# A nanobody against a PIN domain-containing protein, one trial at a time

The target is a PIN domain-containing protein from Gammaproteobacteria, and the binder is a nanobody; both chains are numbered sequentially from their first residue.

Target sequence: MNNRVLCDTCILIDFANGRSRQLADLHSQNIQLFINPVIELELLQGARNKTEMQKLEKILSMFHHLEMPSEVFSVARQLIKQYSLSHGLRLADALIAATALVYGLELLTVNKKDFRFVPKLVLYTK

Starting nanobody, our first template: EVKLVESGGGLVQPGGSLRLSCAASGSTSRIQIMGWYRQTPGKQRDLVADITKGGNTNYGDSVKGRFTISRDNTKNTVYLQMNSLKPEDTAVYYCYGFGLYRADYWGQGTQVTVSS

Modelled complex:
């Protein structure tokens, strides 16, 4: 049951563009792949045409879609108050980190520098 | 403490249907996802289906189109409608709950047997 990973937007983008097989490999290992609404919307917003939108929707169907209850927003608020000025923590990254913290998930990202300063957040390193 | 109680398992012919229920009781406020895994002897538990409080569903590849998961949040109960059952669906079906702060709970399991 330690087989749960929250996947940052960059991971989905790399998979969608054929730059990485990492998501396919994790799926074949029975690792449960999670996203939240921020990750979903960031991915879809990047579509440049209808064909890309349809492709991205199919990719999103591979994932468990988490909801963000009020606890996530409370934690994100604290992260922004603590790290926006010191580390440039942005809204999307705060909500993604808060989701991982509140659910107790490891975060898979290629942008480790954007998250490693967040206390108690565990980055997926396999 | 949280308790998950499954019901509705049994013996059914190939092509038949069954409906499983799982009721959660106790301190259930942290549970966000409920659903089922299944296990055959000597194998790992496989995801069958799960559903969030908001109704987002996820299905294992082998059951898509045949099984439907639903949830009654007022009763803290999830239902699995299993149609077009195959001998390969024979397994112990475990209710599970996952949620905030690593809330992770399992039921005792109910046997489903698909055999002529």
């Amino acid at each position: 049951m330690n087989n749960r990973v929250l996947c940052d937007t960059c991971i989905l983008i790399d998979f969608a563009n054929g730059r990485s097989r990492q998501l396919a490999d994790l799926h074949s290992q029975n690792i449960q792949l999670f996203i939240n609404p921020v990750i979903e919307l960031e991915l879809l917003q990047g579509a440049r045409n209808k064909t890309e939108m349809q492709k991205l929707e199919k990719i999103l169907s591979m994932f468990h879609h988490l909801e963000m209850p009020s606890e996530v927003f409370s934690v994100a608020r604290q992260l922004i108050k603590q790290y926006s000025l010191s580390h440039g923590l942005r809204l999307a990254d705060a909500l993604i980190a808060a989701t991982a913290l509140v659910y107790g998930l490891e975060l898979l990202t290629v942008n480790k520098k954007d998250f490693r300063f967040v206390p108690k957040l565990v980055l997926y390193t396999k | 403490e949280v308790k998950l109680v499954e019901s509705g398992g049994g013996l059914v012919q190939p092509g038949g249907s069954l409906r499983l229920s799982c009721a959660a009781s106790g301190s259930t406020s942290r549970i966000q996802i409920m659903g089922w895994y299944r296990q055959t002897p000597g194998k790992q538990r496989d995801l069958v289906a799960d559903i969030t409080k908001g109704g987002n569903t996820n299905y294992g590849d082998s059951v898509k189109g045949r099984f439907t998961i639903s949830r009654d949040n007022t009763k803290n109960t999830v239902y699995l409608q299993m149609n077009s059952l195959k001998p390969e669906d024979t397994a112990v079906y475990y209710c599970y709950g996952f949620g905030l702060y690593r809330a992770d709970y399992w039921g005792q399991g109910t046997q489903v047997t698909v055999s002529s």

No experiment stands behind the effects on binding described here: each is a computed judgement of the interface, and the structures are models too.

## Trial 1: N58K

We begin in CDR2 of the nanobody, where Asn58 became lysine. The mutation is predicted to be advantageous, a plain gain, so N58K went into the template.

Asn58 had hydrogen-bonded to the target's His64 and packed against it. Lys58 kept the packing but lost the hydrogen bond, while the binder's Thr52 picked up a contact with the target's Glu67. That exchange doesn't obviously explain a gain. One possible reason is charge: this face of the target carries several glutamates, which may favor a positive side chain nearby.

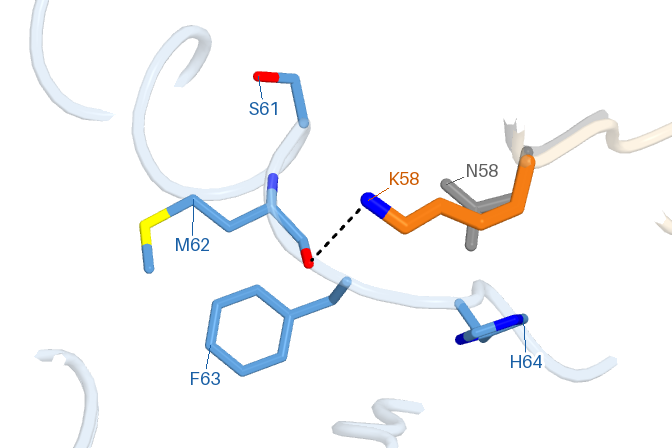
N58K, with the old side chain in gray, the new one in orange, and the target's Ser61, Met62, Phe63 and His64 in blue. In every panel, a dashed line is a polar contact in that particular model; the text counts only contacts that most of the models share.

## Trial 2: Y101K

Next came CDR3, where Tyr101 was replaced by lysine. The calculation disfavored it, with a plain predicted loss, and the template stayed as it was.

Tyr101 held the target's Val102 through a backbone-to-backbone hydrogen bond, and Lys101 held it the same way. The differences were at its neighbors. Arg102 of the binder gained a backbone hydrogen bond with the target's Tyr103 but lost its packing on Gly104, and the binder's Asn56 lost a hydrogen bond to the backbone of His65. Those lost contacts may be why the modelled interaction weakened.

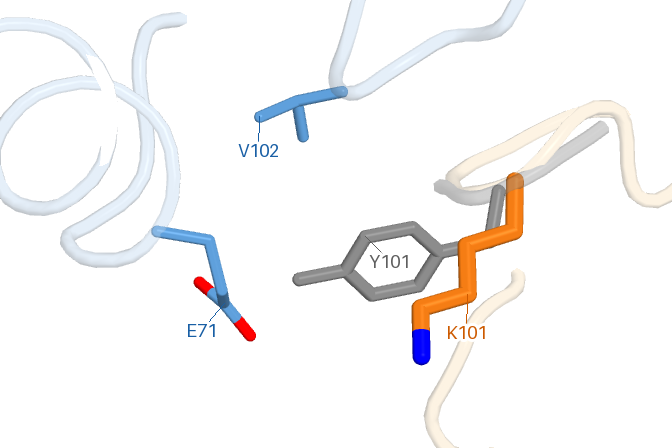
Y101K beside the target's Glu71 and Val102.

## Trial 3: T52P, L100Y and Y101R

This trial changed three positions together: Thr52 in CDR2, and Leu100 and Tyr101 in CDR3. The set is predicted to be severely damaging, and none of it was kept.

In the template, Thr52 hydrogen-bonded to Glu67 of the target and packed on it. Leu100 sat among the target's Pro69, Glu71, Val102 and Tyr103, and Tyr101 made its backbone bond to Val102. The model could not place the variant with confidence, so there were no new contacts to read. Proline cannot offer the side-chain hydrogen bond that threonine can, which may have hurt, but the three mutations can't be separated.

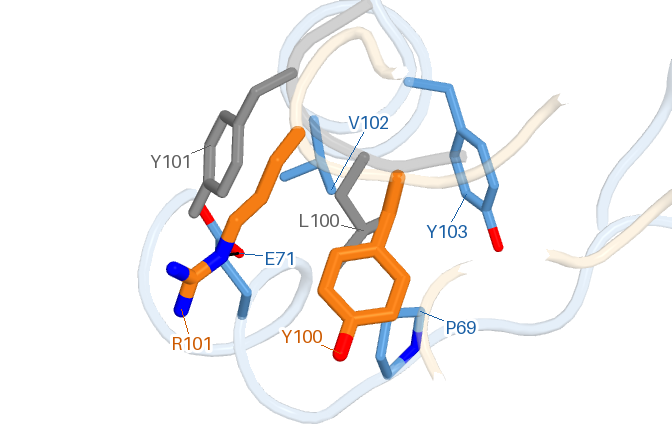
L100Y and Y101R, with the target's Pro69, Glu71, Val102 and Tyr103.

## Trial 4: D50R, R102Y and D104S

Here Asp50 in CDR2 changed along with Arg102 and Asp104 in CDR3. The predicted loss was large, and the template was unchanged.

Asp50 had hydrogen-bonded to the target's His64. Arg102 had reached the backbone of Gly104 and packed on that residue, and Asp104 had formed a salt bridge with the target's Arg4. No reliable arrangement emerged for the variant. Serine has no charge to pair with Arg4, so losing the salt bridge is a reasonable suspect, though not an isolated one.

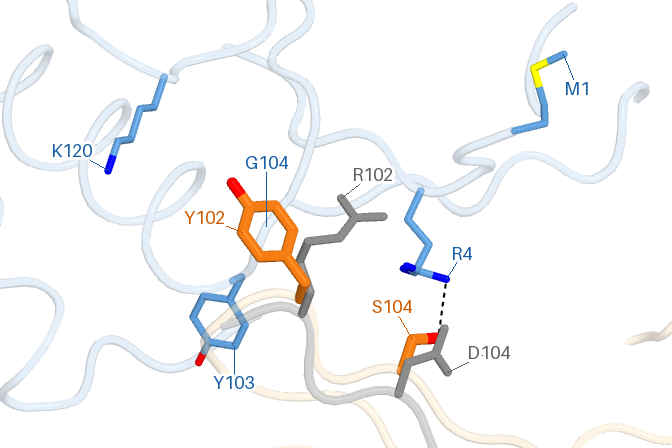
R102Y and D104S, near the target's Met1, Arg4, Tyr103, Gly104 and Lys120.

## Trial 5: I33V

A smaller change followed in CDR1: Ile33 to valine. It is predicted to be tolerated, with essentially no change, and the template kept its isoleucine.

Ile33 made only light contact with the target's Phe34 and Leu66, and Val33 kept just the touch on Leu66. Elsewhere, the binder's Lys58 gained packing on Met62 and its Trp106 on Met1. Isoleucine and valine are both greasy and similar in size, which probably explains why so little happened.

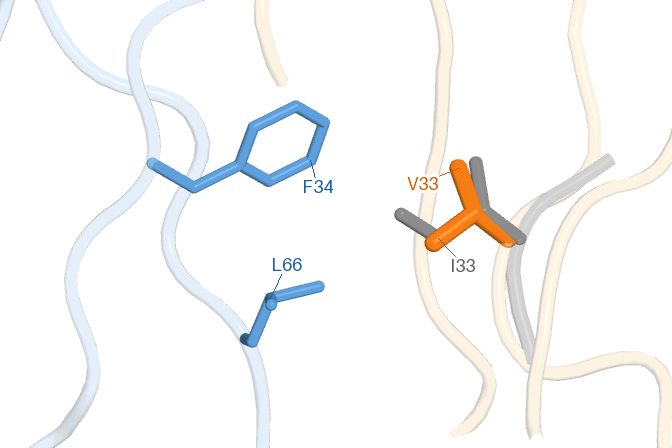
I33V, with the target's Phe34 and Leu66.

## Trial 6: F98P, L100M and Y101I

Back in CDR3, three nearby residues changed at once. The calculation strongly disfavored the combination, and it was dropped.

Phe98 had packed on the target's Arg4, Phe34, Tyr103 and Leu105. Leu100 had its group of Pro69, Glu71, Val102 and Tyr103, and Tyr101 its backbone bond to Val102. The variant's pose was too uncertain to interpret. Proline at 98 removes an aromatic ring and stiffens the chain, a plausible source of trouble, but the trial cannot assign blame.

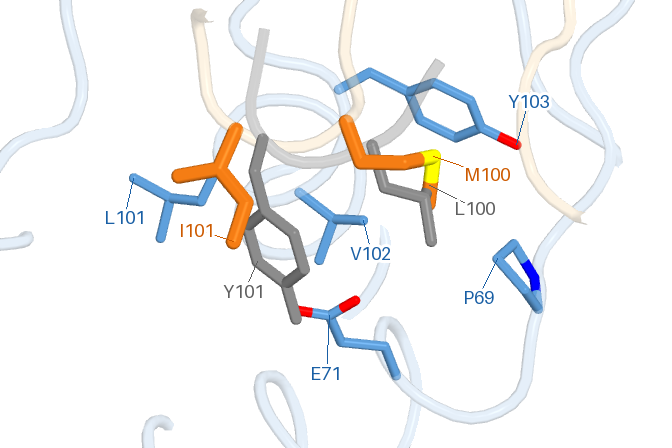
L100M and Y101I, with the target's Pro69, Glu71, Leu101, Val102 and Tyr103.

## Trial 7: F98M

This time Phe98 changed alone, to methionine. The modelled interaction got plainly weaker, and phenylalanine stayed in the template.

Met98 still packed on the target's Arg4 and Phe34, but lost Tyr103 and Leu105. Asn56 of the binder also lost its hydrogen bond to the backbone of His65, while Arg102 gained a backbone bond with Tyr103. Methionine is greasy but not aromatic, so a likely reading is that this pocket rewards the ring itself.

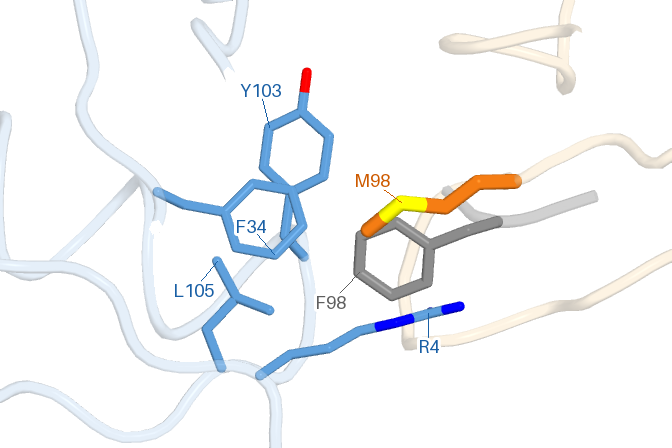
F98M, with the target's Arg4, Phe34, Tyr103 and Leu105.

## Trial 8: F98L, L100F and Y101V

The same stretch of CDR3 changed again, with leucine at 98, phenylalanine at 100 and valine at 101. A large loss is predicted, and the template carried on unaltered.

The old contacts were those we have just met: Phe98 over Arg4, Phe34, Tyr103 and Leu105, Leu100 among Pro69, Glu71, Val102 and Tyr103, and Tyr101 bonded to Val102. Nothing dependable replaced them in the model. Losing the ring at 98 may have contributed, as F98M would suggest, but the shares remain unknown.

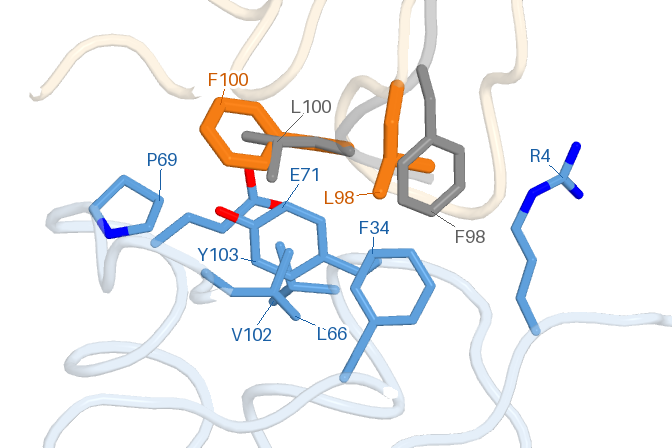
F98L and L100F, with the target's Arg4, Phe34, Leu66, Pro69, Glu71, Val102 and Tyr103.

## Trial 9: L100A

Now Leu100 was changed by itself, to alanine. This single mutation is predicted to be severely damaging, so Leu100 remained.

Leucine had packed on the target's Pro69, Glu71, Val102 and Tyr103. With alanine, the model no longer settled on a confident pose. Alanine is much smaller, and the simplest inference is that it leaves this part of the interface poorly filled.

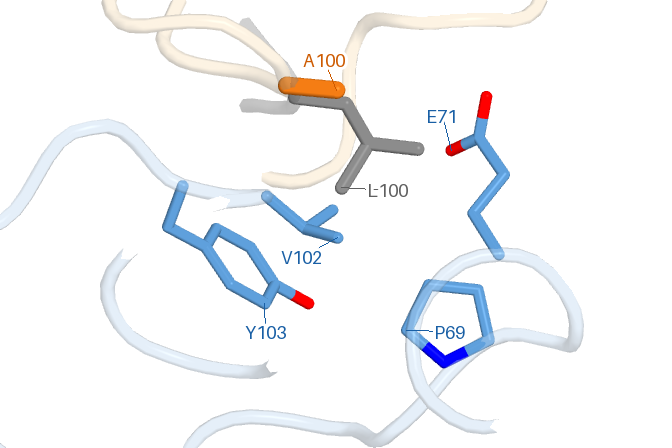
L100A, with the target's Pro69, Glu71, Val102 and Tyr103.

## Trial 10: T52N

In CDR2, Thr52 became asparagine. The calculation favored it by a plain margin, and T52N joined N58K in the template.

Thr52 had hydrogen-bonded to Glu67. Asn52 instead bonded to the backbone of the target's His65, while still packing on Glu67. Around it, the binder's Leu47 gained packing on His64, Lys58 on Met62, and Arg102 a backbone bond with Tyr103; Asn56 lost its bond to the backbone of His65. Asparagine's longer, polar side chain plausibly suits this polar stretch.

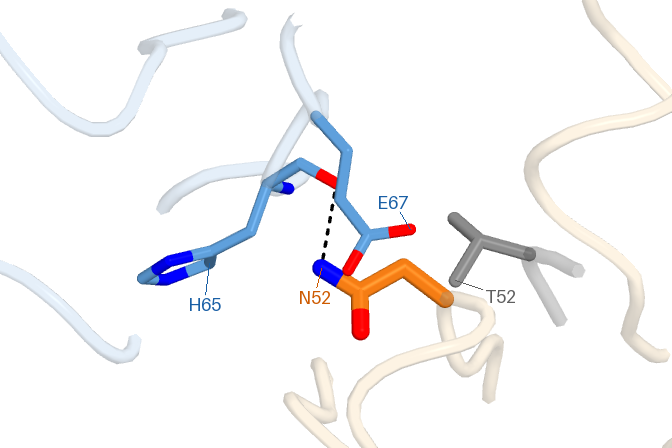
T52N, with the target's His65 and Glu67.

## Trial 11: D50N, N56S and F98D

This trial combined two CDR2 mutations with one in CDR3. It is predicted to be heavily damaging, and the template did not move.

Asp50 had hydrogen-bonded to His64, and Asn56 had packed on His65. Phe98 had covered the target's Arg4, Phe34, Leu66, Tyr103 and Leu105. The variant had no trustworthy pose. Aspartate places a negative charge where a greasy ring had met several greasy residues, which is probably unfavorable, though its partners were never ruled out.

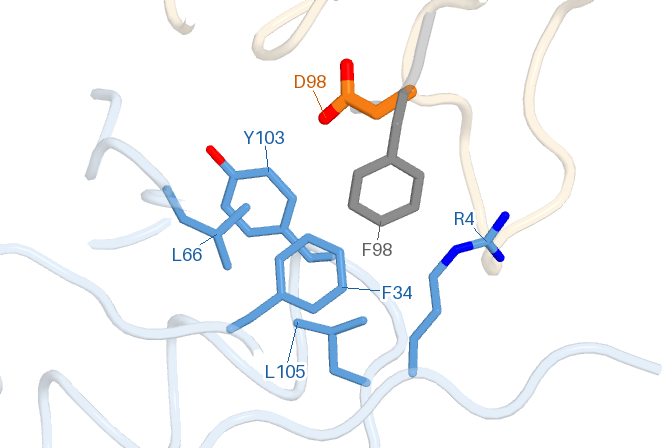
F98D laid onto the earlier design's pose, with the target's Arg4, Phe34, Leu66, Tyr103 and Leu105.

## Trial 12: R102N

Arg102 in CDR3 was next, changed to asparagine on its own. The prediction was neutral, and arginine stayed in the template.

Arg102 had bonded to Tyr103 through its backbone, and its side chain had reached the backbone of Gly104 and packed there. Asn102 kept the bond to Tyr103, gave up Gly104, and gained a hydrogen bond to the target's Arg4. The binder's Tyr101 also lost its packing on Val102. Gains and losses may simply have balanced.

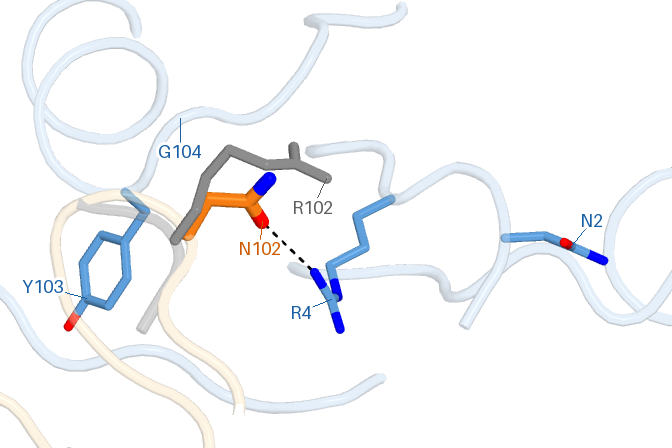
R102N, with the target's Asn2, Arg4, Tyr103 and Gly104.

## Trial 13: K58R, L100A and R102N

Two familiar mutations returned here, joined by arginine at 58. The modelled interaction got far weaker, and all three were left out.

Lys58 had by now bonded to the backbone of the target's Met62 and packed on Met62, Phe63 and His64. Leu100 and Arg102 had the contacts already described. The variant gave no firm pose. L100A had been just as damaging alone in the earlier template, so it could account for the result; K58R remained unjudged.

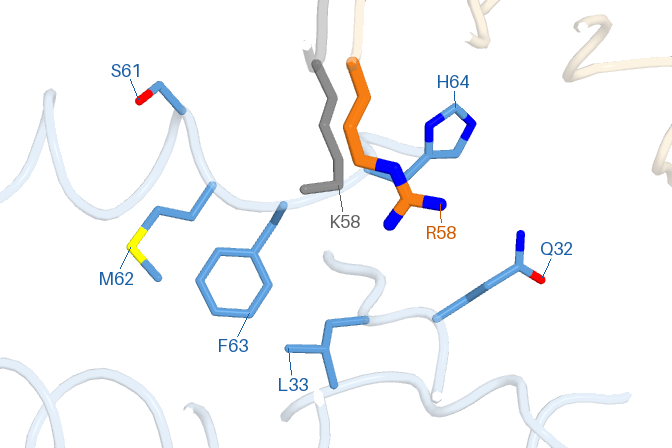
K58R, with the target's Gln32, Leu33, Ser61, Met62, Phe63 and His64.

## Trial 14: R102K

Arg102 changed alone once more, this time to lysine. It is predicted to make no real difference, and the template was kept.

Lys102 retained the backbone bond to Tyr103 and the packing on Gly104, losing only the side-chain bond to Gly104's backbone. The positive charge was preserved, but since asparagine was tolerated too, charge seems not to be essential here.

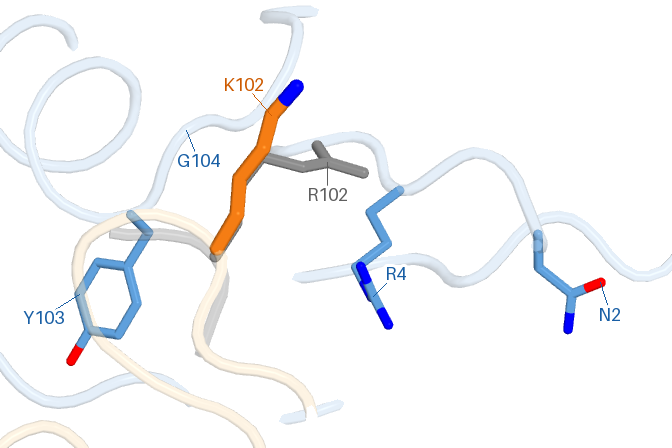
R102K, with the target's Asn2, Arg4, Tyr103 and Gly104.

## Trial 15: Q32R, D50P and D104M

One residue from each CDR changed in this trial. A large loss is predicted, and nothing was carried forward.

The binder's Gln32 had packed on the target's Tyr103, Asp50 had bonded to His64, and Asp104 had paired with Arg4. The model offered no confident replacement. Neither proline nor methionine can restore the negative charges, and that may matter, but the trial doesn't say which change did the harm.

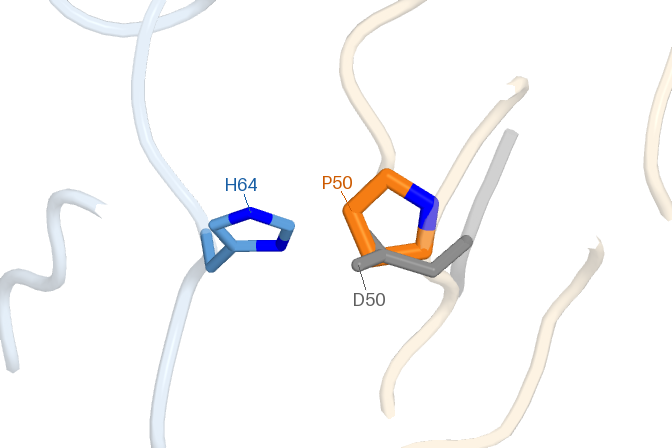
D50P laid onto the earlier design's pose, with the target's His64.

## Trial 16: L100F

Leu100 was tested alone again, now as phenylalanine. The mutation is strongly disfavored by the calculation, and leucine stayed.

This time the pose was clear. Phe100 still packed on Pro69, Val102 and Tyr103, and lost only Glu71. One lost contact hardly explains so large a drop. Perhaps the bulkier ring fits poorly, a strain that a list of contacts would not show.

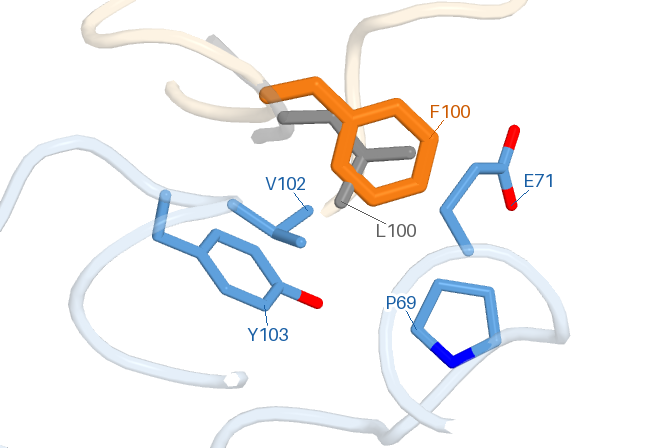
L100F, with the target's Pro69, Glu71, Val102 and Tyr103.

## Trial 17: N56R, Y101K and R102N

Three mutations came together: a new one at 56 and two seen before. The set is predicted to be advantageous, a plain gain, and all three entered the template.

Asn56 had packed on His65. Arg56 kept that and added a salt bridge with the target's Glu40. Lys101 kept the backbone bond to Val102 without tyrosine's packing, and Asn102 bonded to Arg4 while holding on to Tyr103 and Gly104. The binder's Asn52 and Lys53 also gained contacts with Glu67. The new pairing of opposite charges is an attractive explanation, but N56R was never tried alone.

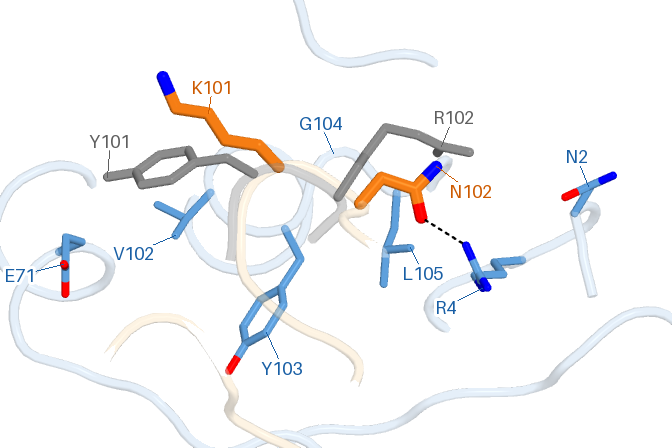
Y101K and R102N, with the target's Asn2, Arg4, Glu71, Val102, Tyr103, Gly104 and Leu105.

## Trial 18: K58E

Finally for position 58, lysine was swapped for glutamate. It is predicted to be severely damaging, and Lys58 stayed.

Glu58 formed a hydrogen bond to His64 but lost Met62 and Phe63. Further off, the binder's Leu47 lost His64, Lys53 lost Glu67, and Tyr96 lost its bond to Arg4. Reversing the charge near a glutamate-rich surface is the likeliest reason.

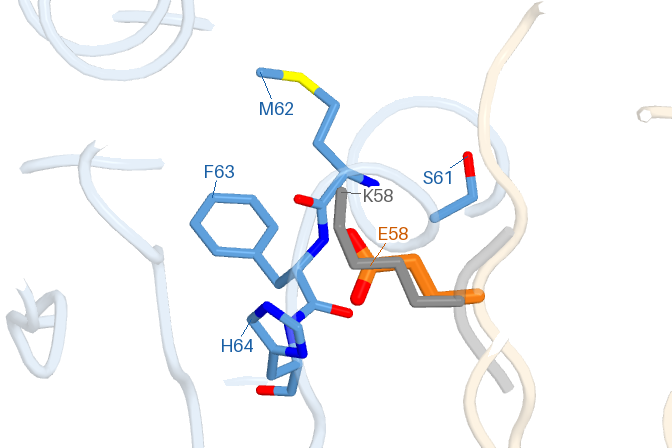
K58E, with the target's Ser61, Met62, Phe63 and His64.

## The final design

The best design was therefore the template from trial 17, carrying T52N, N56R, N58K, Y101K and R102N. Its predicted gain over the starting nanobody was large.

Final nanobody: EVKLVESGGGLVQPGGSLRLSCAASGSTSRIQIMGWYRQTPGKQRDLVADINKGGRTKYGDSVKGRFTISRDNTKNTVYLQMNSLKPEDTAVYYCYGFGLKNADYWGQGTQVTVSS

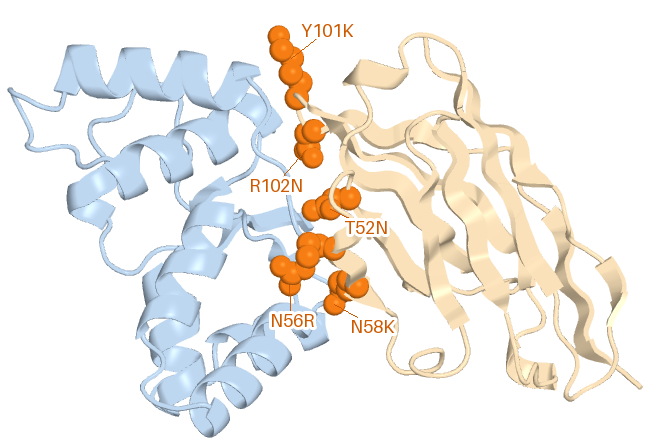
The whole final complex, with the target in pale blue, the binder in pale orange, and the side chains that differ from the start as orange spheres.

## What this target wants from a binder

The predictions favor a greasy core in CDR3. Position 98 wants an aromatic ring over Arg4, Phe34 and Tyr103: methionine alone was worse, and proline, leucine and aspartate appeared only in sets that failed. Position 100 wants leucine. Alanine and phenylalanine each failed alone, so both too little and too much bulk look costly.

CDR2 faces the target's glutamates and His64, and there the predictions favor polar and positive side chains. Lysine at 58 beat asparagine, while glutamate was strongly disfavored. Asparagine at 52 beat threonine. Arginine at 56 can pair with Glu40, though its benefit was seen only in company.

Asp50 and Asp104 are best left alone, since every set that altered either one failed, though neither was tested singly. Asp104's salt bridge with Arg4 is the clearer reason for caution.

Other positions give more room. Valine was tolerated at 33, and arginine, lysine and asparagine scored alike at 102. Position 101 depends on its surroundings: lysine was damaging alone in an early template, yet was part of a favorable set later. Its backbone bond to Val102 persisted in both.